Antibody Fv design against a bacterial RidA family protein

The target was a bacterial RidA family protein: MSSSQHPYSLAFEKDGVVYISGATSIDYATHQPVEGDAQAVDAALDEVERRLRSVGLELRHIVKATYFLVDLGLREHANRQFETRFQDPRPARTVVGVAANPYGGKCVIDVIAHR

The starting Fv, numbered sequentially along each chain: VH: QVQLQQSGADLVRPGASVKLSCTASGFTITESSIHWVKQRPEQGLEWIGRIYPEDGDTKYAPKFQDKATLTADTSSNTAYLQLSSLTSEDTAVYYCGRLWDLSSWGQGTTLTVSS VL: DIVMTQSQKLMSTSVGDRVSITCKASQIVSKYLAWYQQKPGQSPKPLIYLASKRFTGVPDRFTGSGSGTDFTLTINNVQSDDLADYFCLQYYSSVLTFGAGTKLELK

A model of the two together, with the target as the first chain:
Amino acid sequence: MSSSQHPYSLAFEKDGVVYISGATSIDYATHQPVEGDAQAVDAALDEVERRLRSVGLELRHIVKATYFLVDLGLREHANRQFETRFQDPRPARTVVGVAANPYGGKCVIDVIAHR
Amino acid sequence: QVQLQQSGADLVRPGASVKLSCTASGFTITESSIHWVKQRPEQGLEWIGRIYPEDGDTKYAPKFQDKATLTADTSSNTAYLQLSSLTSEDTAVYYCGRLWDLSSWGQGTTLTVSS
Amino acid sequence: DIVMTQSQKLMSTSVGDRVSITCKASQIVSKYLAWYQQKPGQSPKPLIYLASKRFTGVPDRFTGSGSGTDFTLTINNVQSDDLADYFCLQYYSSVLTFGAGTKLELK
């Protein structure tokens, strides 16, 4: 994931630890923000999953996730995700309210995973 | 092996209150949402609400907002459903369930409201 | 609230058949749809979550499909043990709702 037009890596691996940069709740073909609350939280995790797969990992390899939400009312959707898309033991998680995310996204998720 | 053990059948008079219990084994209830479901033969399955025992946060279906109160006792690993002002319409089997996708169910408690 | 409609209340089948049970949501529920099996006197048994994933221990002959509003539970090679009621559940909304159920019986 080192060849990119970004000034940073989308996925960076060192010593079997993979760091995924914040995945924003947008349509990556159009760069338009995903408007539905539940759909935005899903879109961010789906992009995290895509980046993990690009380096041969899956959601089950996540050990830590951080959610950046423009409205803490969205936490309910993050809880639904954690209870249904992850298996035990679930990753450690931080959820924080923020004033804004890039592109007007409702949700950003970054993760640390282990191979 | 995740299990949810519910309290036994109960027969109560109209106007009374009742408190049904759901005790978890194989997991700690602060690790998940706990949900309650009502079942009557002619009315099917109705979701009552859920609690997050870790912080006591609750959500109820509008129909049950003034009927049901969800609580939890983390020291006994037990969730509770309290039903108030009982009527014949409250005669049903009540289930507790674990997680948003109800991946585990208790055995059910039969409540009969009869004069 | 999101209404879940199972248009077939009763379906008759034979052992070895393929059966499809449908569930339609009044609003988009994405993939947040589960299926349960229930026999008389028993609690519901989880079958499918996220529209298409089997819960642990569920036989391969149970498959779920669909997304958005239209969902199907397919039972291949029906066994006598599969004769039961089947319910769908949406958990997209903060208020969870069930379909009214479909009874599968032998004939």

All structures and effects described here were computed by a predictive model rather than measured.

Trial 1. Against the starting design, the first reference, VH D55W was predicted to leave a far poorer binder. VH Asp55, in CDR-H2, had only grazed target Arg75, and the tryptophan only grazed target Asn79. Trading a negative charge near an arginine for a bulky ring that found little to cover may have been costly, but such faint contacts did not explain so large a loss.

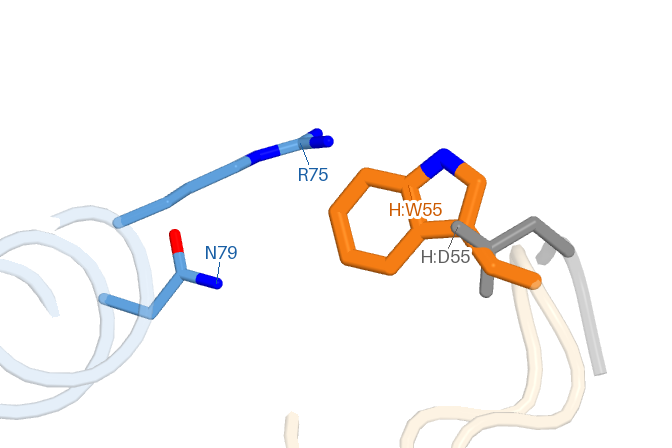
VH D55W with target Arg75 and Asn79; in close-ups the old side chain is gray, the new one orange and the target's residues blue. Dashes in these pictures mark polar contacts in a single prediction; the discussion ignores those that don't recur across predictions.

Trial 2. The VH S33N/VH D101Y change hurt predicted binding badly. VH Ser33, in CDR-H1, had hydrogen-bonded to target Glu83 through both backbone and side chain, while VH Asp101, in CDR-H3, had rested against target Thr84. The variant could not be placed reliably on the target. Either larger side chain might have crowded this stretch of helix.

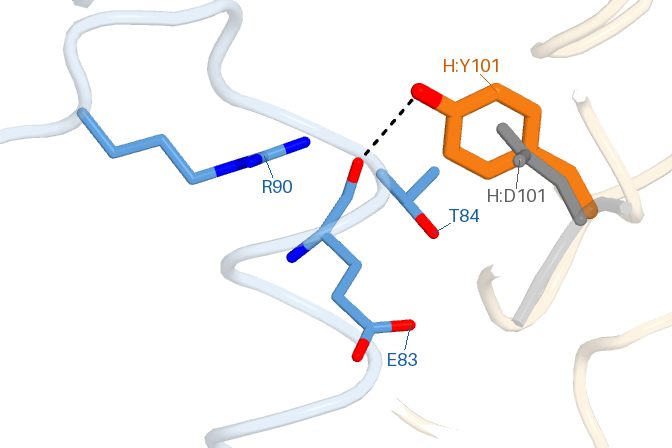
VH D101Y with target Glu83, Thr84 and Arg90.

Trial 3. With VH W100Y introduced, predicted affinity fell. VH Trp100, in CDR-H3, had lain across target Glu76, Arg80 and Glu83. Tyrosine kept the Arg80 contact and the backbone hydrogen bond to Glu83, but exchanged packing against the two glutamates for a hydrogen bond to Glu76. The broad indole, covering successive turns of the helix, was apparently worth more than the new polar contact.

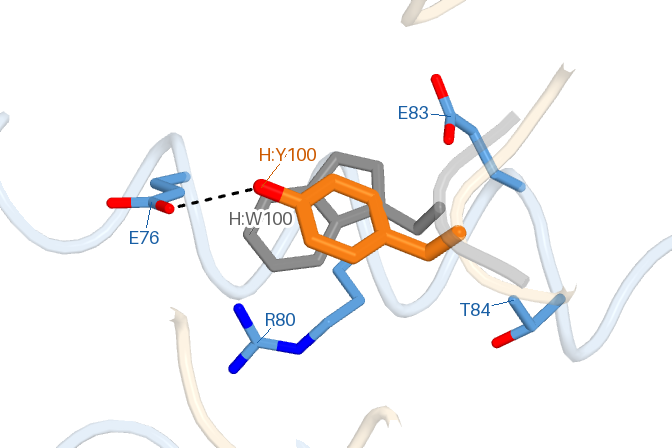
VH W100Y with target Glu76, Arg80, Glu83 and Thr84.

Trial 4. When VH Y52K/VL L50F was applied, predicted binding went down sharply. VH Tyr52, in CDR-H2, had leaned against target Asn79, and VL Leu50, in CDR-L2, against target Arg85. One swap replaced a flat ring with a flexible, charged chain, and the other added bulk. No dependable binding arrangement emerged, and their effects could not be separated.

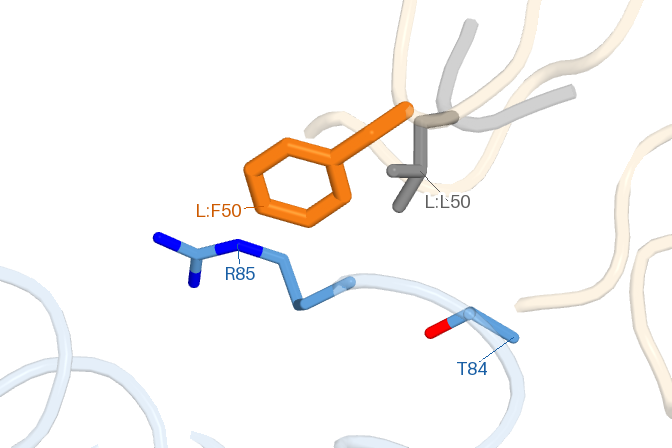
VL L50F with target Thr84 and Arg85.

Trial 5. The mutant VH S33R/VL Y92G was classed by prediction as strongly affinity-reducing. VH Ser33 had bonded to target Glu83, and VL Tyr92, in CDR-L3, had touched target Ala38 and made a backbone hydrogen bond to target Arg80. The variant's placement was uncertain. Arginine might have complemented Glu83 in charge yet been too long for a serine's space, and glycine might have loosened CDR-L3.

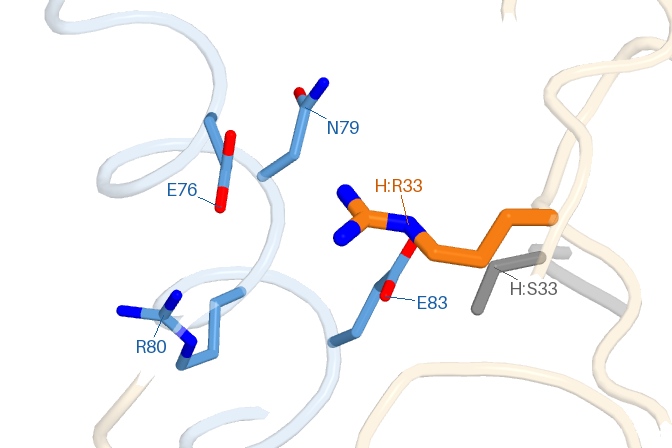
VH S33R with target Glu76, Asn79, Arg80 and Glu83.

Trial 6. As a variant of the reference, VL Y91F was predicted to be a stronger binder. Both rings at this CDR-L3 position packed against target Arg80 and Thr84, so the contacts did not explain the gain. Phenylalanine lacks only the hydroxyl, and one possibility is that it avoided burying a polar group that had no good partner. This design became the reference.

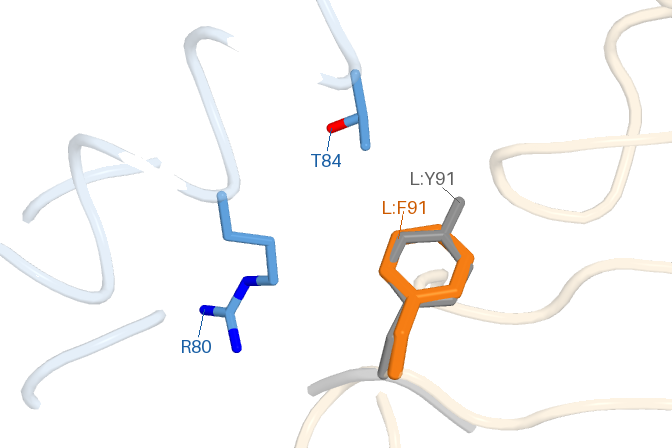
VL Y91F with target Arg80 and Thr84.

Trial 7. Against the new reference, VH E31Y/VL F91Y was predicted to leave a much poorer binder. VH Glu31, in CDR-H1, had made a backbone hydrogen bond to target Arg90, and VL Phe91 had covered target Arg80 and Thr84. The variant had no trustworthy placement. Since the starting design had accommodated VL Tyr91, suspicion fell mainly on VH Tyr31, which added bulk and removed a negative charge near Arg90.

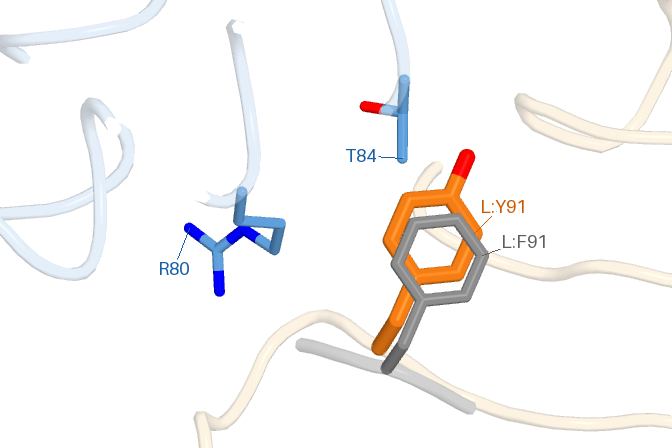
VL F91Y with target Arg80 and Thr84, the variant overlaid on the reference's pose.

Trial 8. The VH S33N/VH R98L/VH L99F change hurt predicted binding severely. VH Ser33 and the CDR-H3 residue VH Leu99 had both met target Glu83, while VH Arg98 had formed a salt bridge with target Asp88. The model could not settle on a complex. Crowding around Glu83 and removal of the charge pair were both plausible causes.

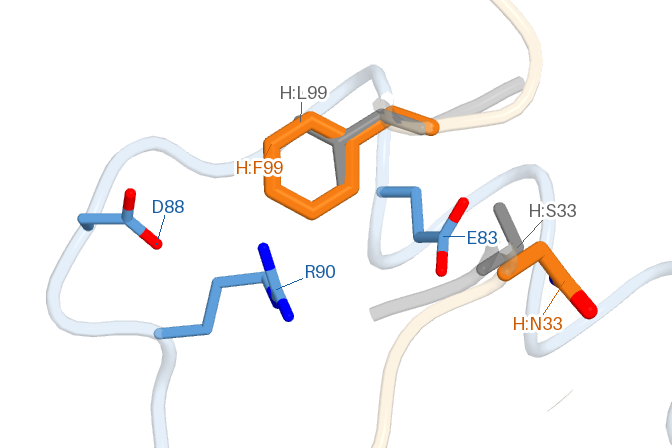
VH S33N/VH L99F with target Glu83, Asp88 and Arg90, the variant overlaid on the reference's pose.

Trial 9. With VH L99Y/VL S93L introduced, predicted affinity dropped. VH Tyr99 reached further than leucine, touching target Asn79 and Arg80 as well as Glu83, to which it hydrogen-bonded. In CDR-L3, VL Leu93 brushed target Gly36 and Gln39, where serine had made no lasting contact. However, VH Trp100 lost its packing against target Glu76, and VL Phe91 lost target Arg80. The added bulk seemed to win contacts at the expense of the central rings.

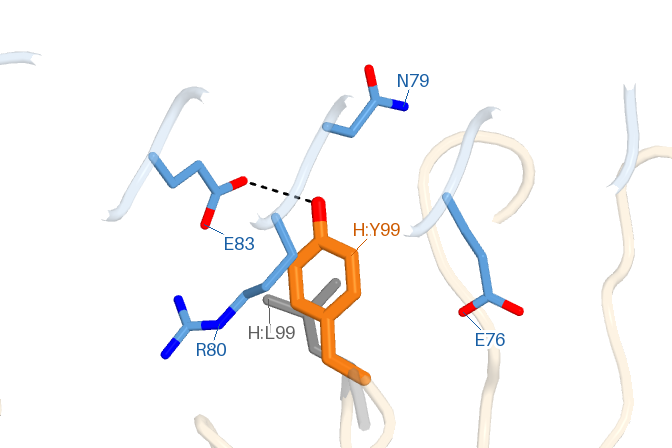
VH L99Y with target Glu76, Asn79, Arg80 and Glu83, the reference overlaid on the variant's pose.

Trial 10. When VH L99N/VL F91Y was applied, predicted binding stayed about flat. VH Asn99 kept the contact with target Glu83 and added a hydrogen bond to target Arg90, while VH Tyr52 also engaged Glu83. VL Tyr91 retained the ring's packing and made a backbone hydrogen bond to target Arg80. Because tyrosine had done less well here in trial 6, Asn99 may have offset its cost. The reference was kept.

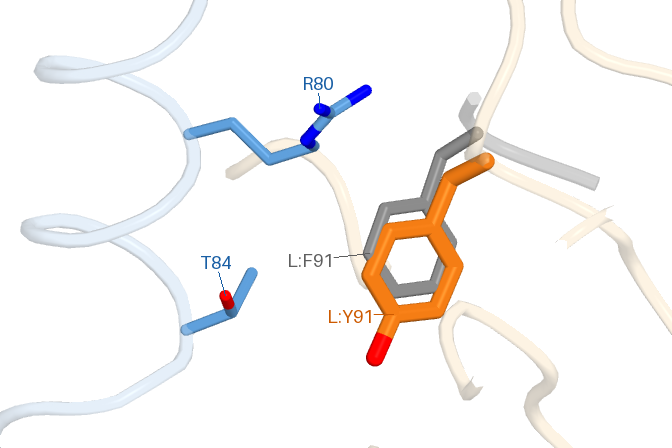
VL F91Y with target Arg80 and Thr84.

Trial 11. The mutant VH Y52R/VL L50N was predicted to be strongly affinity-reducing. The Fv adopted a different pose, in which VH Arg52 formed a salt bridge with target Asp71 and touched Gly73, instead of lying against Asn79 as tyrosine had. VL Asn50 held nothing steadily, whereas leucine had contacted target Thr84 and Arg85. The new charge pair evidently did not make up for the original fit.

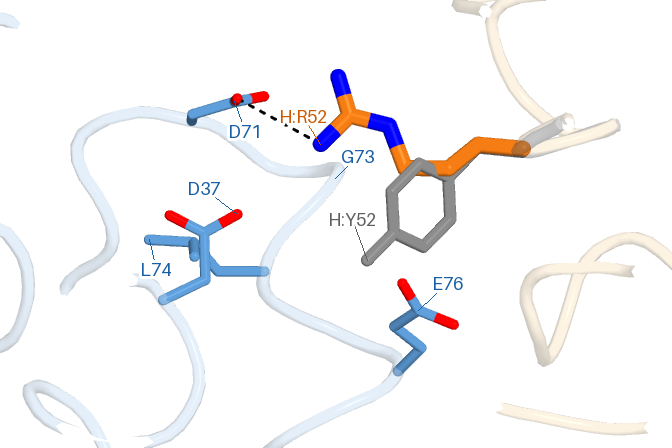
VH Y52R with target Asp37, Asp71, Gly73, Leu74 and Glu76, the reference overlaid on the variant's pose.

Trial 12. As a variant of the reference, VL Y32N/VL Y92S/VL S94P was a stronger predicted binder. In CDR-L1, VL Asn32 hydrogen-bonded to both target Asp42 and Arg80, where tyrosine had bonded only to Asp42; an amide can donate to an acid while accepting from an arginine. VL Ser92 gave up the tyrosine's hydrogen bonds to target Gln39 and Arg80, but the backbone of VL Ile28 picked up Gln39. In CDR-L3, VL Pro94 settled against target Glu76 and His77, where serine had only skimmed Glu76. An unfavorable approach of VL Lys31 to target Arg85 also disappeared. No single swap could be credited, and all three entered the reference.

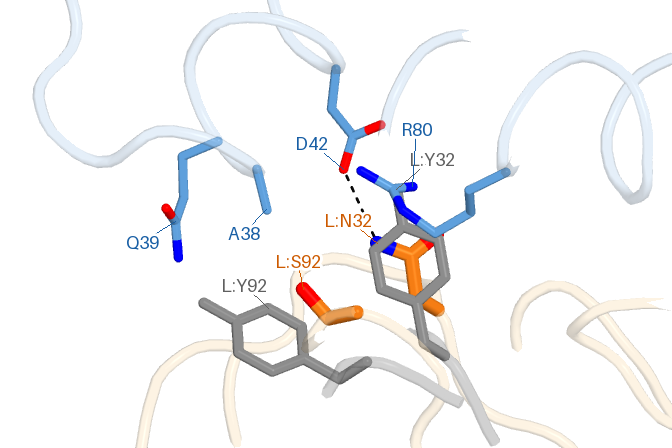
VL Y32N/VL Y92S with target Ala38, Gln39, Asp42 and Arg80.

Trial 13. Against that reference, VH L99A/VL S30G was predicted to leave a better binder. VH Ala99 still touched target Glu83, and VH Tyr52 now packed against and hydrogen-bonded to that glutamate. In CDR-L1, VL Gly30 shed the serine's faint contacts with target Gln39 and Asp42. The salt bridge from VH Arg98 to target Asp88 was lost, as was the packing of VH Trp100 against Glu83. As in trial 10, a smaller residue 99 may have let Tyr52 reach Glu83, though neither swap was tested alone. Both were carried forward.

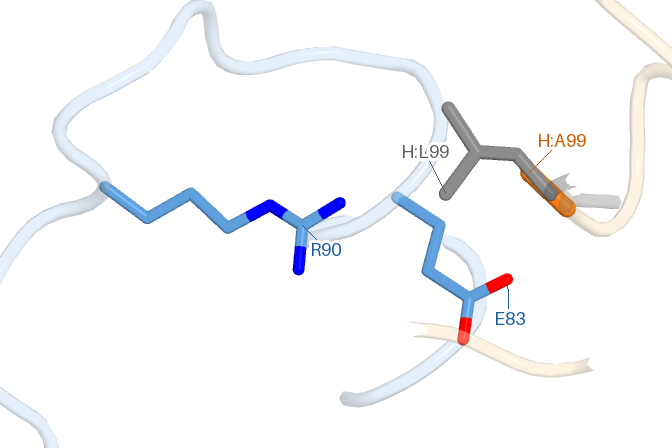
VH L99A with target Glu83 and Arg90.

Trial 14. The VH A99N/VL N32Y change hurt predicted binding greatly. VH Asn99 again bonded to target Arg90, but VL Tyr32 lacked the asparagine's hydrogen bond to target Arg80. VH Tyr52 let go of target Glu83, and VH Lys59 lost a salt bridge to target Glu76. Salt bridges gained with target Arg75 and Asp88 did not compensate. Both incoming residues had been tolerated earlier, so their effects probably depended on their neighbors.

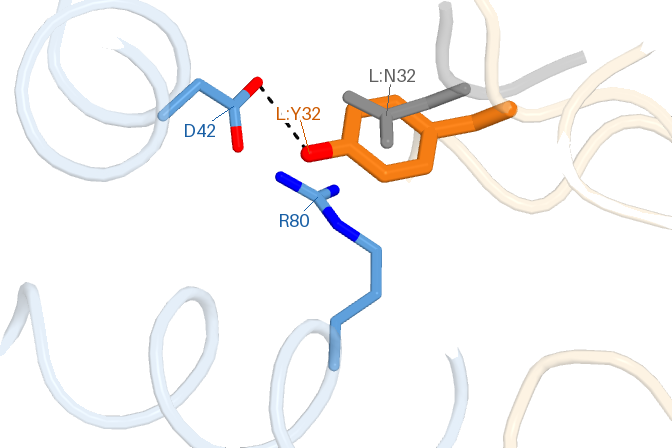
VL N32Y with target Asp42 and Arg80.

Trial 15. With VH Y52F/VH R98V/VL L50Y introduced, predicted affinity fell steeply. VH Phe52 stayed against target Asn79 but, lacking the hydroxyl, no longer engaged target Glu83. VH Val98 made no stable contact, which removed a like-charge approach to target Arg90. VL Tyr50 kept the packing against target Arg85 and added hydrogen bonds to it and to target Asp46. The lost grip on Glu83 was a plausible cause, although the other swaps could have contributed.

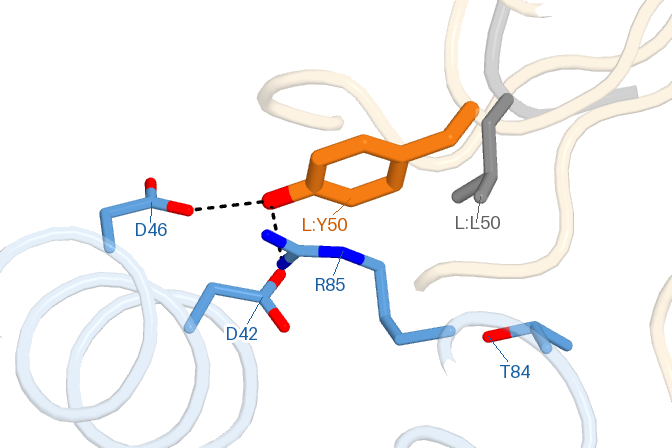
VL L50Y with target Asp42, Asp46, Thr84 and Arg85.

Trial 16. When VL N32D was applied, predicted binding went down. The aspartate formed a salt bridge with target Arg80 but put a negative charge beside target Asp42, to which asparagine had hydrogen-bonded. VH Tyr52 and VH Lys59 also lost their links to target Glu83 and Glu76, respectively, although VH Arg98 regained target Asp88. This single swap suggested that a position between opposite charges was better served by a neutral amide.

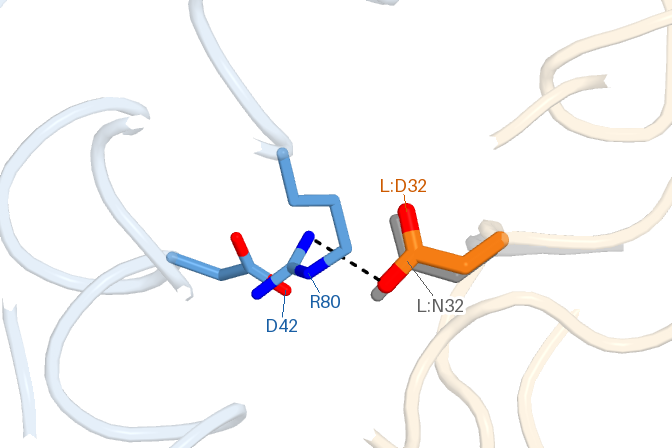
VL N32D with target Asp42 and Arg80.

Trial 17. The mutant VL Y49S was predicted to be roughly affinity-neutral. This framework tyrosine had scarcely reached target Thr84, and serine made no persistent contact. VL Leu50 took up contact with Thr84 and VL Asn32 packed against target Arg80, while VH Tyr52 lost target Glu83. The position appeared peripheral, and the swap was not adopted.

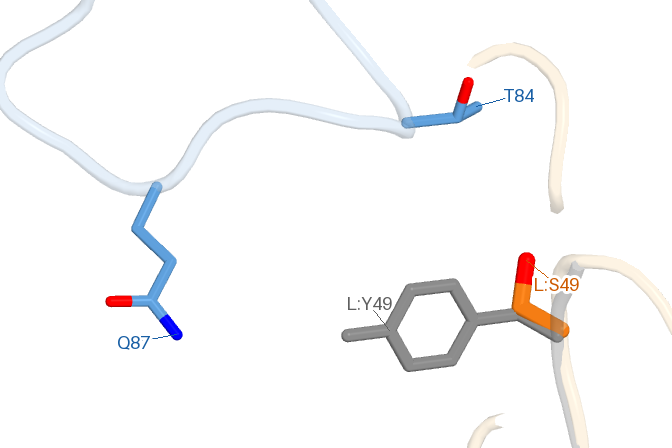
VL Y49S with target Thr84 and Gln87.

The best design overall came from trial 13 and carried VH L99A/VL S30G/VL Y32N/VL Y91F/VL Y92S/VL S94P. It had a confidently modelled interface and was predicted to bind far better than the start.

Its sequence was: VH: QVQLQQSGADLVRPGASVKLSCTASGFTITESSIHWVKQRPEQGLEWIGRIYPEDGDTKYAPKFQDKATLTADTSSNTAYLQLSSLTSEDTAVYYCGRAWDLSSWGQGTTLTVSS VL: DIVMTQSQKLMSTSVGDRVSITCKASQIVGKNLAWYQQKPGQSPKPLIYLASKRFTGVPDRFTGSGSGTDFTLTINNVQSDDLADYFCLQFSSPVLTFGAGTKLELK

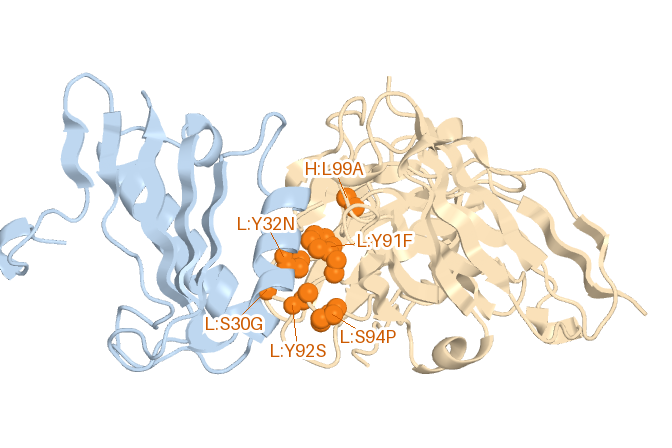
The whole final complex, with the target pale blue, the binder pale orange and the side chains that differ from the start as orange spheres.

The predictions favored a binder built around the target's helical face at Glu76, Arg80, Glu83 and Thr84. Rings covered that face: VH Trp100 did better than tyrosine, and VL Phe91 did better without a hydroxyl. Target Glu83 was met by hydrogen bonds from VH Ser33, VH Tyr52 and the backbone of VH Trp100, with a small VH Ala99 alongside. VH Arg50 and VH Lys59 supplied positive charges for target Glu76, and a neutral VL Asn32 bridged target Asp42 and Arg80. At the edges, the favored design placed VH Glu31 by target Arg90, VH Asp101 by Thr84, VL Leu50 by Arg85 and VL Pro94 by Glu76 and His77, with small residues at VL positions 30 and 92.

The predictions disfavored tryptophan at VH 55 and an acid at VL 32. They also went against variants that enlarged VH Ser33, put a ring at VH 31 or 99, or replaced VH Tyr52, VH Arg98 or VL Leu50, although those swaps always came with others. A new salt bridge or hydrogen bond was no guarantee of a predicted gain, especially when existing contacts with the central helix were given up.